# Fitting a helical minibinder to a zinc-ribbon protein

How do you cover a surface where greasy side chains sit among charges and hydroxyl groups? Nonpolar groups gain from leaving water, while polar ones pay for it unless they find a partner. That is the problem posed by our site, a patch of strands, helices and loops on a DUF2116 family Zn-ribbon domain-containing protein from Bacteroidota.

Here is the target: MKNCQECGQPIIGRMDKKFCSDLCRNSFNNRLNSNSYNIVRNINNQLRKNRRILEELCPDDKSKTTKSILLSKGFDFNFITNIRPTLKGSIYHFVYDYGYLELDHDFYLIVKDKRLEK

And here is the starting minibinder, 89 residues long: SGAAKRKLYRQFKAELKKAKSANERRIVRKLYKMYKRLLNLLFEDHRNELRAAGGDRALVKKLRREHRLELKNMFAEFLRDVKDDIAAQ

The predicted pose of the binder on its target:
Amino acid sequence: MKNCQECGQPIIGRMDKKFCSDLCRNSFNNRLNSNSYNIVRNINNQLRKNRRILEELCPDDKSKTTKSILLSKGFDFNFITNIRPTLKGSIYHFVYDYGYLELDHDFYLIVKDKRLEK
Amino acid sequence: SGAAKRKLYRQFKAELKKAKSANERRIVRKLYKMYKRLLNLLFEDHRNELRAAGGDRALVKKLRREHRLELKNMFAEFLRDVKDDIAAQ
């Protein structure tokens, strides 16, 4: 006797059946997709916020700021899209088309990646 | 912040006078624009920090000392960037 994975009622039929009905199968898949959407949405929201902060602080091709200023605006250093090491051993961290590099004395260099513009 | 702005302008004018080409002058002007923006941000952040400190005299004293050091480092970095960016051409 096999039970429906959504409602727990007994399943009558073939042994490979996971749900008692199309309604339960759809409900299970919708709930799973909703949880996945919430996780992705929250990450994307923080990434967008980080990009907006870097954009505000870098109106031209490059600019300088401090860690204190970034934190005060709500920047979260845990949320980036990629990194780009340089030949000199420095590591730029990117949030989409804006990158940053830690400098001496807690200054940060912000750069705009012109290659991603259309 | 008036005094800091005047100091940055004096450094800018001195470096501009030393520049030997149109390209070197372009580098100096670009760096001046960048550091003027940074200076405005540093003073804005400092004002916000002082406001948040309220009447805590020890914290205010610490923040003012840190701000002075931060400005000193910024002025030094401007001159270093001018030298480095010109050398890289």
């Amino acid at each position: 006797m096999k039970n429906c994975q959504e409602c727990g009622q007994p399943i009558i039929g073939r042994m490979d059946k996971k749900f008692c009905s199309d309604l339960c199968r759809n409900s299970f898949n919708n709930r799973l997709n909703s949880n996945s959407y919430n996780i992705v949405r929250n990450i994307n929201n923080q990434l967008r916020k980080n990009r907006r902060i870097l954009e505000e602080l870098c109106p031209d091709d490059k600019s300088k700021t401090t860690k204190s200023i970034l934190l005060s605006k709500g920047f979260d250093f845990n949320f980036i899209t990629n990194i780009r090491p340089t030949l000199k051993g420095s590591i730029y961290h990117f949030v989409y088309d804006y990158g940053y590099l830690e400098l001496d004395h807690d200054f940060y260099l912000i750069v705009k990646d012109k290659r991603l513009e259309k | 912040s008036g005094a800091a702005k005047r100091k940055l302008y004096r450094q800018f004018k001195a470096e501009l006078k030393k520049a030997k080409s149109a390209n070197e002058r372009r580098i100096v002007r670009k760096l001046y624009k960048m550091y003027k923006r940074l200076l405005n941000l540093l003073f804005e952040d400092h004002r916000n920090e002082l406001r948040a400190a309220g009447g805590d005299r020890a914290l205010v004293k610490k923040l003012r000392r840190e701000h002075r050091l931060e400005l000193k480092n910024m002025f030094a970095e401007f001159l270093r960037d001018v030298k480095d960016d010109i050398a890289a051409q």

The binder meets the site with its second and third helices. Each trial makes one replacement in the working design, meaning the best variant so far. Every structure and outcome I describe is a computer prediction of binding, with nothing measured at the bench.

## Leucine 42 to isoleucine

We begin in helix 2, changing leucine 42 to isoleucine, and the modelled interface improves. The leucine only grazes the target's Thr66 and Ile69, whereas isoleucine settles against Thr66. Elsewhere, binder Asp45 gains a hydrogen bond to target Ser72, and binder Met74 meets target Phe107. Moving the branch nearer the backbone may let both helices seat better. We keep Ile42.

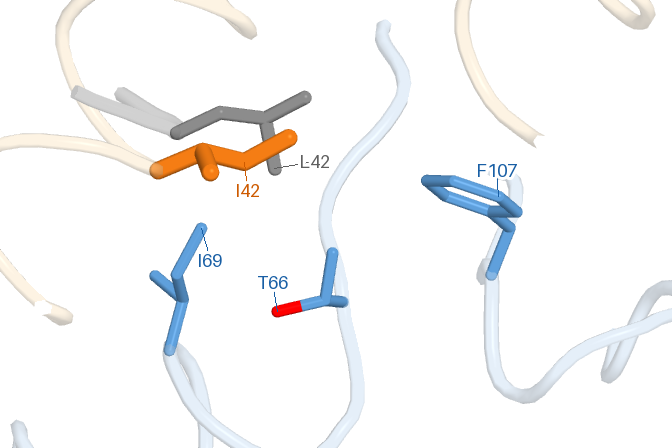
Leucine 42 to isoleucine, with the old side chain in gray, the new one in orange, and the target's Thr66, Ile69 and Phe107 in blue. Only one of the repeated predictions is pictured each time, with dashes for its possible hydrogen bonds; the text goes by what most predictions agree on, which may be fewer bonds.

## Arginine 37 to alanine

In the same helix we take arginine 37 to alanine, and the predicted effect is strongly negative. Arginine hydrogen-bonds to the backbone of the target's Glu56 and lies against its Pro59. A methyl group can neither donate that bond nor reach as far, and the variant cannot be placed reliably on the target. That suggests Arg37 is an anchor, and it stays.

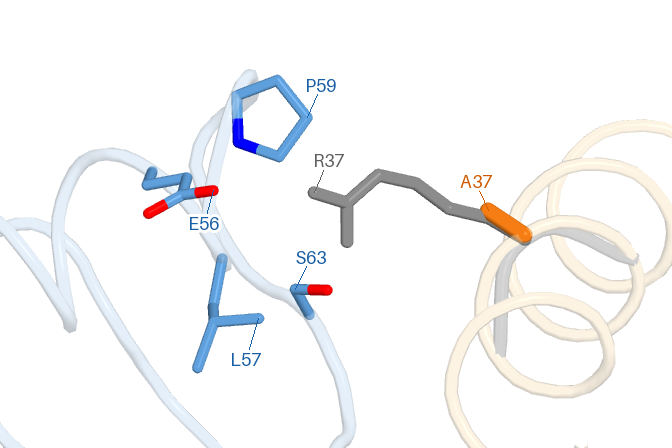
Arginine 37 to alanine, overlaid on the working design's pose, with target Glu56, Leu57, Pro59 and Ser63.

## Glutamate 70 to threonine

Over in helix 3, changing glutamate 70 to threonine is expected to help. Glutamate just brushes the target's Thr66 and Phe107, while threonine rests on the Phe107 ring, which probably prefers an uncharged neighbour.

Salt bridges also appear from binder Glu77 to target Lys64 and from binder Asp85 to target Lys62. Glu77 leaves the like-charged target Asp104, although it gives up packing against Phe107, as Ile42 does against Thr66. Thr70 joins the working design.

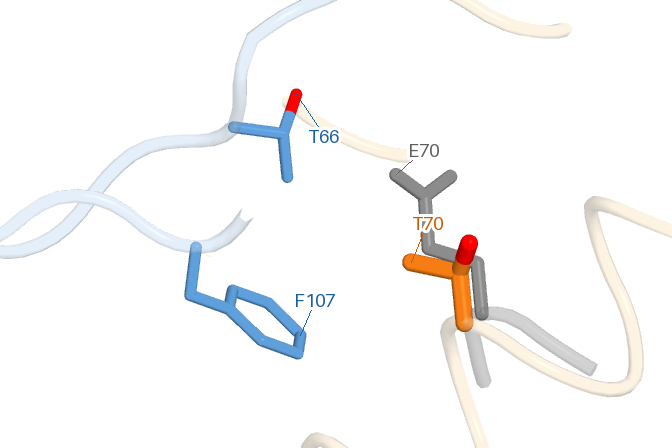
Glutamate 70 to threonine, beside target Thr66 and Phe107.

## Methionine 34 to glutamate

When we change methionine 34 to glutamate in helix 2, the modelled interaction gets weaker. Methionine lies across the target's Ser63 and Lys64, but glutamate finds no lasting partner. The binder also loses salt bridges to target Asp61 and Lys62, despite regaining some packing elsewhere. An unpaired charge may be costly here, so we retain methionine.

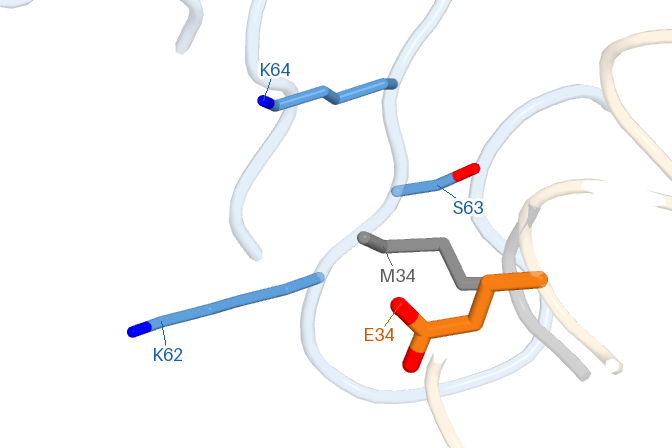
Methionine 34 to glutamate, with target Lys62, Ser63 and Lys64.

## Lysine 33 to histidine

Next door, lysine 33 to histidine is predicted to be neutral. Lysine forms a salt bridge with Asp60 in a target loop, and histidine makes no persistent contact. The bridge seems to be worth little, as is common when water competes for both charges. The working design is unchanged.

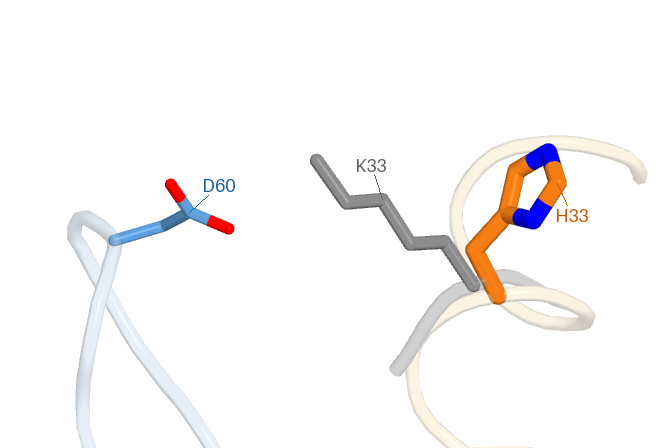
Lysine 33 to histidine, near target Asp60.

## Glutamate 44 to lysine

Changing glutamate 44 to lysine reverses a charge on helix 2, and the modelled interface holds steady. Neither side chain engages the target, which probably explains the indifference. Binder Ile42 regains its contact with target Thr66 to no clear benefit, and we stay with glutamate.

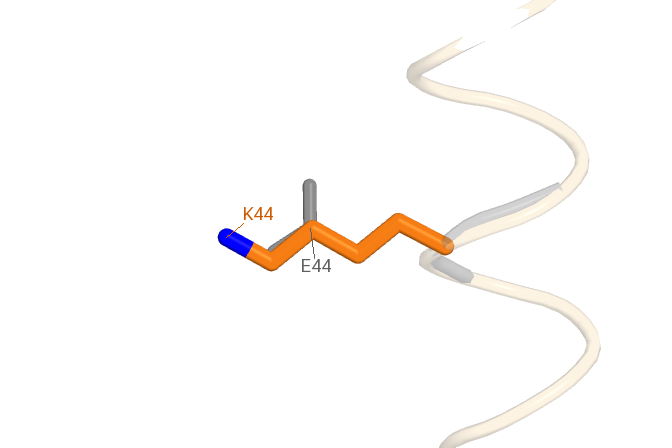
Glutamate 44 to lysine, with no target residue near enough to draw.

## Leucine 38 to valine

Now we take leucine 38 to valine, and the modelled interface deteriorates sharply. From helix 2, leucine reaches the target's Lys64, Thr65 and Phe107. Valine, one carbon smaller, reaches only Lys64. Being hydrophobic is apparently not enough, because the side chain must also span the gap to the strands. Leu38 remains.

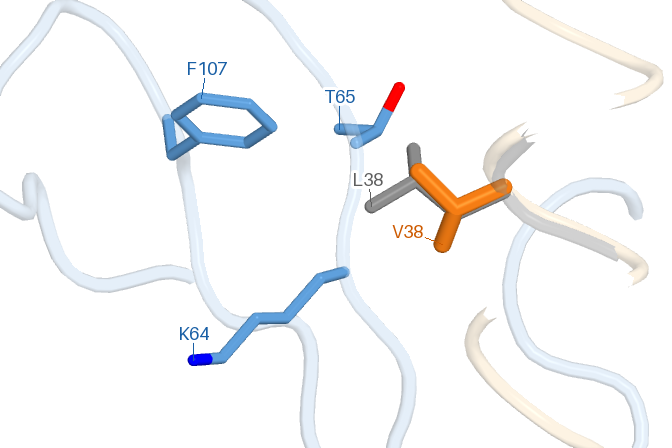
Leucine 38 to valine, with target Lys64, Thr65 and Phe107.

## Methionine 34 to serine

The replacement of methionine 34 to serine has essentially no predicted effect. Serine keeps only a glancing contact with target Ser63, and binder Tyr35 loses its hydrogen bond to target Lys64. So lost methionine packing is unlikely, by itself, to explain the glutamate result. With nothing gained, we keep Met34.

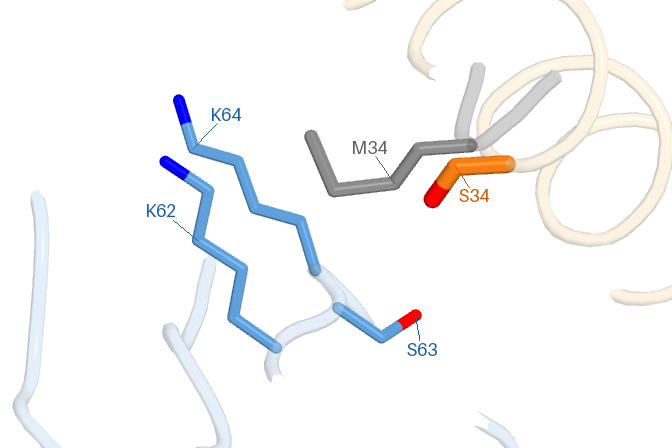
Methionine 34 to serine, alongside target Lys62, Ser63 and Lys64.

## Arginine 68 to lysine

On helix 3, arginine 68 to lysine is expected neither to help nor to hurt. Both are positive, and neither holds on to the target. The salt bridges from binder Glu77 and Asp85 to target Lys64 and Lys62 disappear, hinting that these too are dispensable. We leave arginine in place.

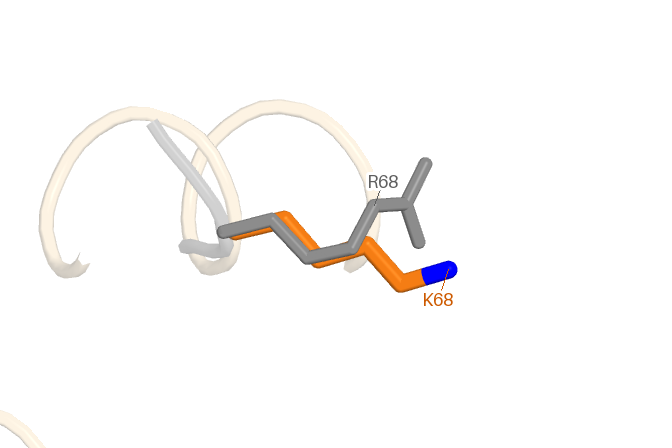
Arginine 68 to lysine, with no target residue within drawing range.

## Glutamate 77 to aspartate

Shortening glutamate 77 to aspartate, also on helix 3, leaves the modelled interaction about as strong as before. The salt bridge to the target's Lys64 gives way to a faint touch on its Phe107. Again, that bridge appears to add little. We continue with Glu77.

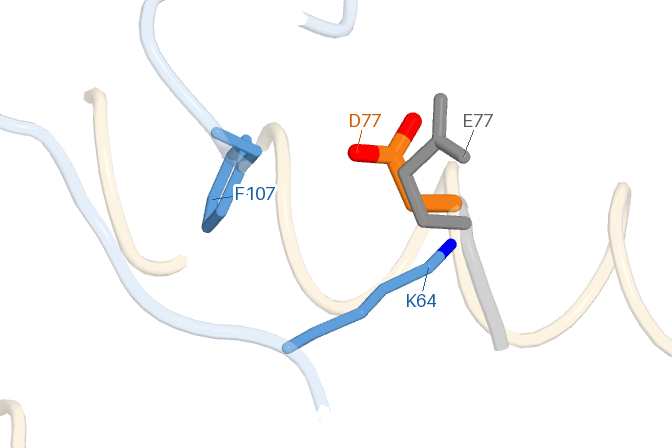
Glutamate 77 to aspartate, with target Lys64 and Phe107.

## Threonine 70 to leucine

For threonine 70 to leucine, the predicted effect is neutral. Leucine keeps the contact with target Phe107 and adds target Thr66. Binder Ile42 and Glu77 recover their packing, but Glu77 again approaches the negative target Asp104, so gains and costs may cancel. Either uncharged residue seems to serve, and threonine stays.

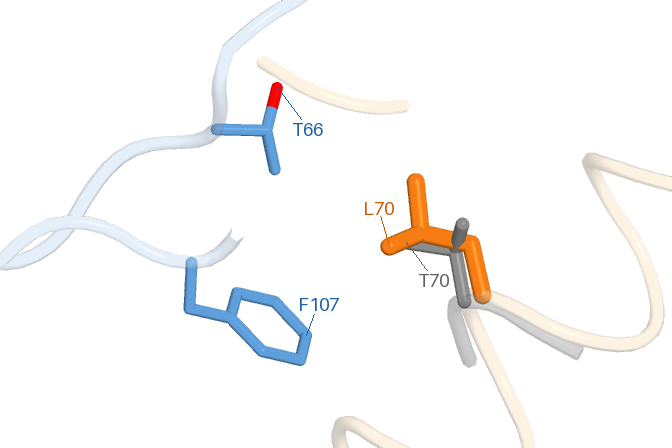
Threonine 70 to leucine, next to target Thr66 and Phe107.

## Leucine 41 to isoleucine

Back on helix 2, leucine 41 to isoleucine is predicted to be highly deleterious. Both contact the target's Leu57, and isoleucine even adds its Ile69, so the local contacts don't explain the result. Binder Asp45 does lose packing against target Ser68, and binder Asp85 loses its salt bridge, so perhaps the new shape shifts the helix. Notice that this same swap improves the model at position 42. We keep Leu41.

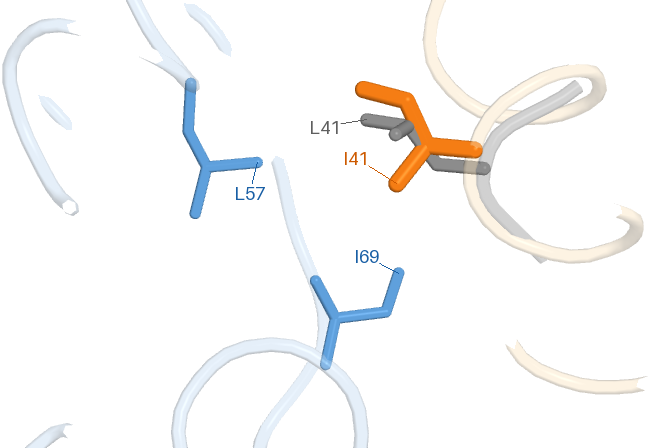
Leucine 41 to isoleucine, with target Leu57 and Ile69.

## Arginine 37 to glutamate

Changing arginine 37 to glutamate is expected to hurt. Glutamate cannot donate a hydrogen bond to the backbone of target Glu56, and the contact with target Pro59 goes too. As with alanine, this points to a need for arginine's reach and donor groups, though the contacts don't tell us why alanine fares worse. Arg37 is retained.

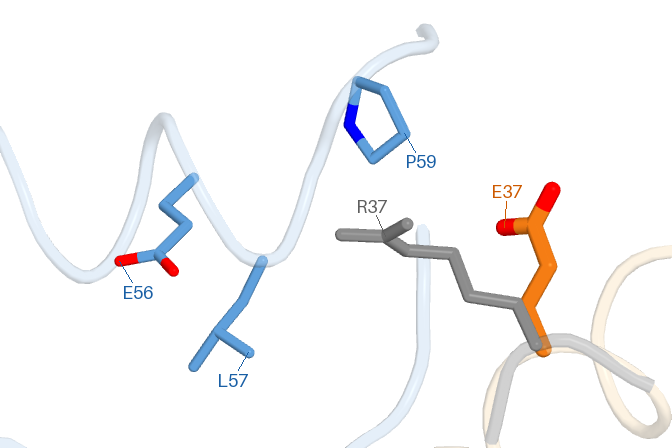
Arginine 37 to glutamate, near target Glu56, Leu57 and Pro59.

## Aspartate 81 to glutamine

With aspartate 81 to glutamine, in helix 3, the modelled interaction gets much weaker. Aspartate pairs with the target's Lys64, and with the neutral amide no dependable binding arrangement emerges. This charge pair, unlike the others we have probed, seems to help locate the binder, although the replacement alters length as well as charge. Asp81 stays.

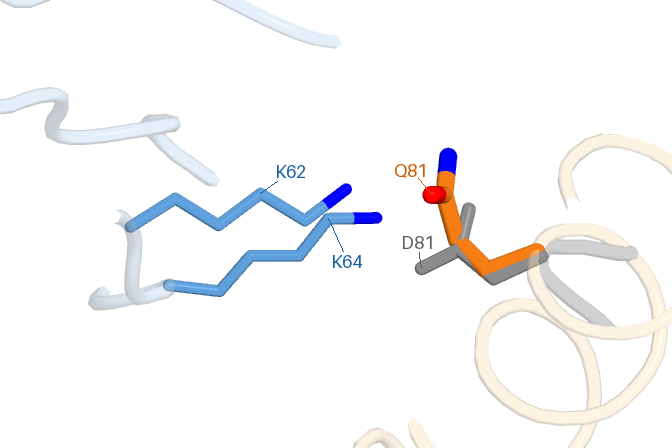
Aspartate 81 to glutamine, overlaid on the working design's pose, with target Lys62 and Lys64.

## Methionine 34 to histidine

We change methionine 34 to histidine, and the predicted effect is negative. Histidine fails to keep the contacts with target Ser63 and Lys64, and binder Leu41 comes away from target Leu57. Taken with glutamate and serine, this suggests that a small polar group fits here while larger ones disturb their surroundings. We hold on to methionine.

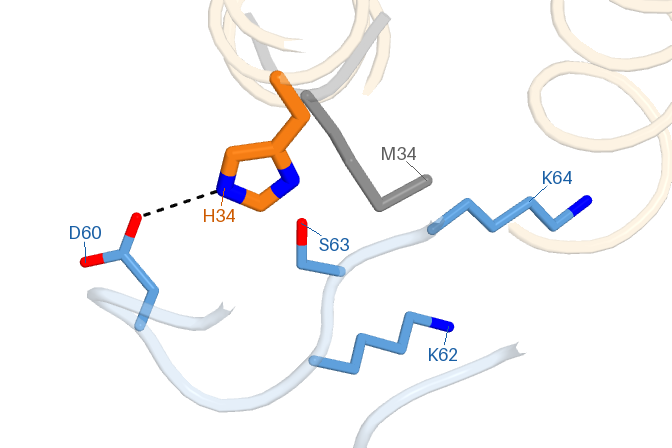
Methionine 34 to histidine, with target Asp60, Lys62, Ser63 and Lys64.

## Glutamate 77 to methionine

Changing glutamate 77 to methionine is predicted to be beneficial. In place of a salt bridge to target Lys64, methionine nestles against both that lysine and target Phe107. Remember that lysine has a hydrocarbon stem, which a flexible nonpolar chain can plausibly cover while binder Asp81 pairs with the charged tip. Binder Ile42 returns to target Thr66, while binder Asn73 leaves Phe107. We carry Met77 forward.

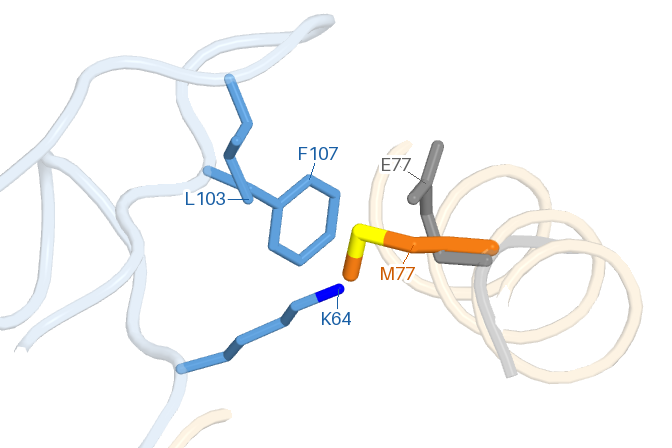
Glutamate 77 to methionine, among target Lys64, Leu103 and Phe107.

## Asparagine 73 to histidine

One helical turn away, asparagine 73 to histidine makes no appreciable difference to the modelled interface. Both side chains lean on His105 in a target loop, so the ring seems to offer nothing extra. We keep asparagine.

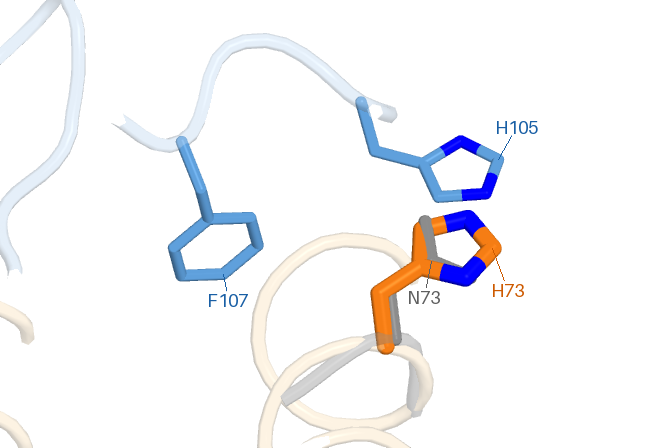
Asparagine 73 to histidine, beside target His105 and Phe107.

## What this target wants from a binder

The best design of the series combines leucine 42 to isoleucine, glutamate 70 to threonine and glutamate 77 to methionine. Its interface is confidently modelled and is predicted to be far better than the starting one.

Its sequence is: SGAAKRKLYRQFKAELKKAKSANERRIVRKLYKMYKRLLNLIFEDHRNELRAAGGDRALVKKLRREHRLTLKNMFAMFLRDVKDDIAAQ

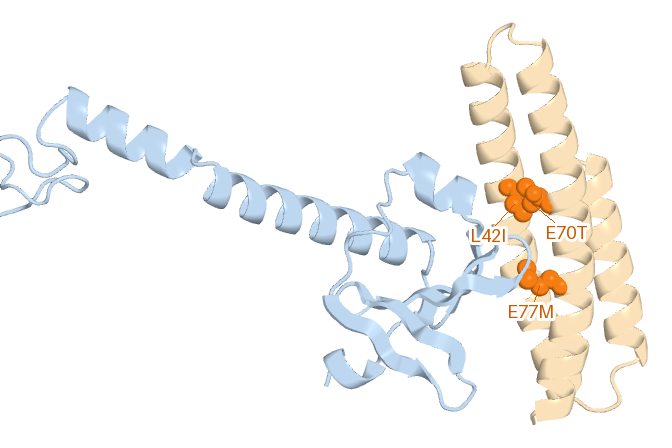
The final complex, with the target pale blue, the binder pale orange, and side chains that differ from the start as orange spheres.

The predictions favor uncharged cover over the target's strands, around Phe107, Thr66 and the stem of Lys64. On the binder, that means leucine's reach at 38, isoleucine at 42, threonine or leucine at 70, and methionine at 77, with Met74 alongside. Binder position 41, facing target Leu57, favors leucine's particular shape.

Around that core, they favor two polar anchors: binder Arg37 at the backbone of target Glu56, and binder Asp81 paired with target Lys64. Binder Tyr35, Asp45 and Glu49 add hydrogen bonds, though no trial tests them directly. Positions 33, 44, 68 and 73 tolerate the replacements tried.

The predictions argue against shortening Leu38, putting isoleucine at 41, removing either anchor, or placing glutamate or histidine at 34, where methionine or serine will do. And beside the target's Phe107, they favor packing over an acidic side chain, even one that can form a salt bridge.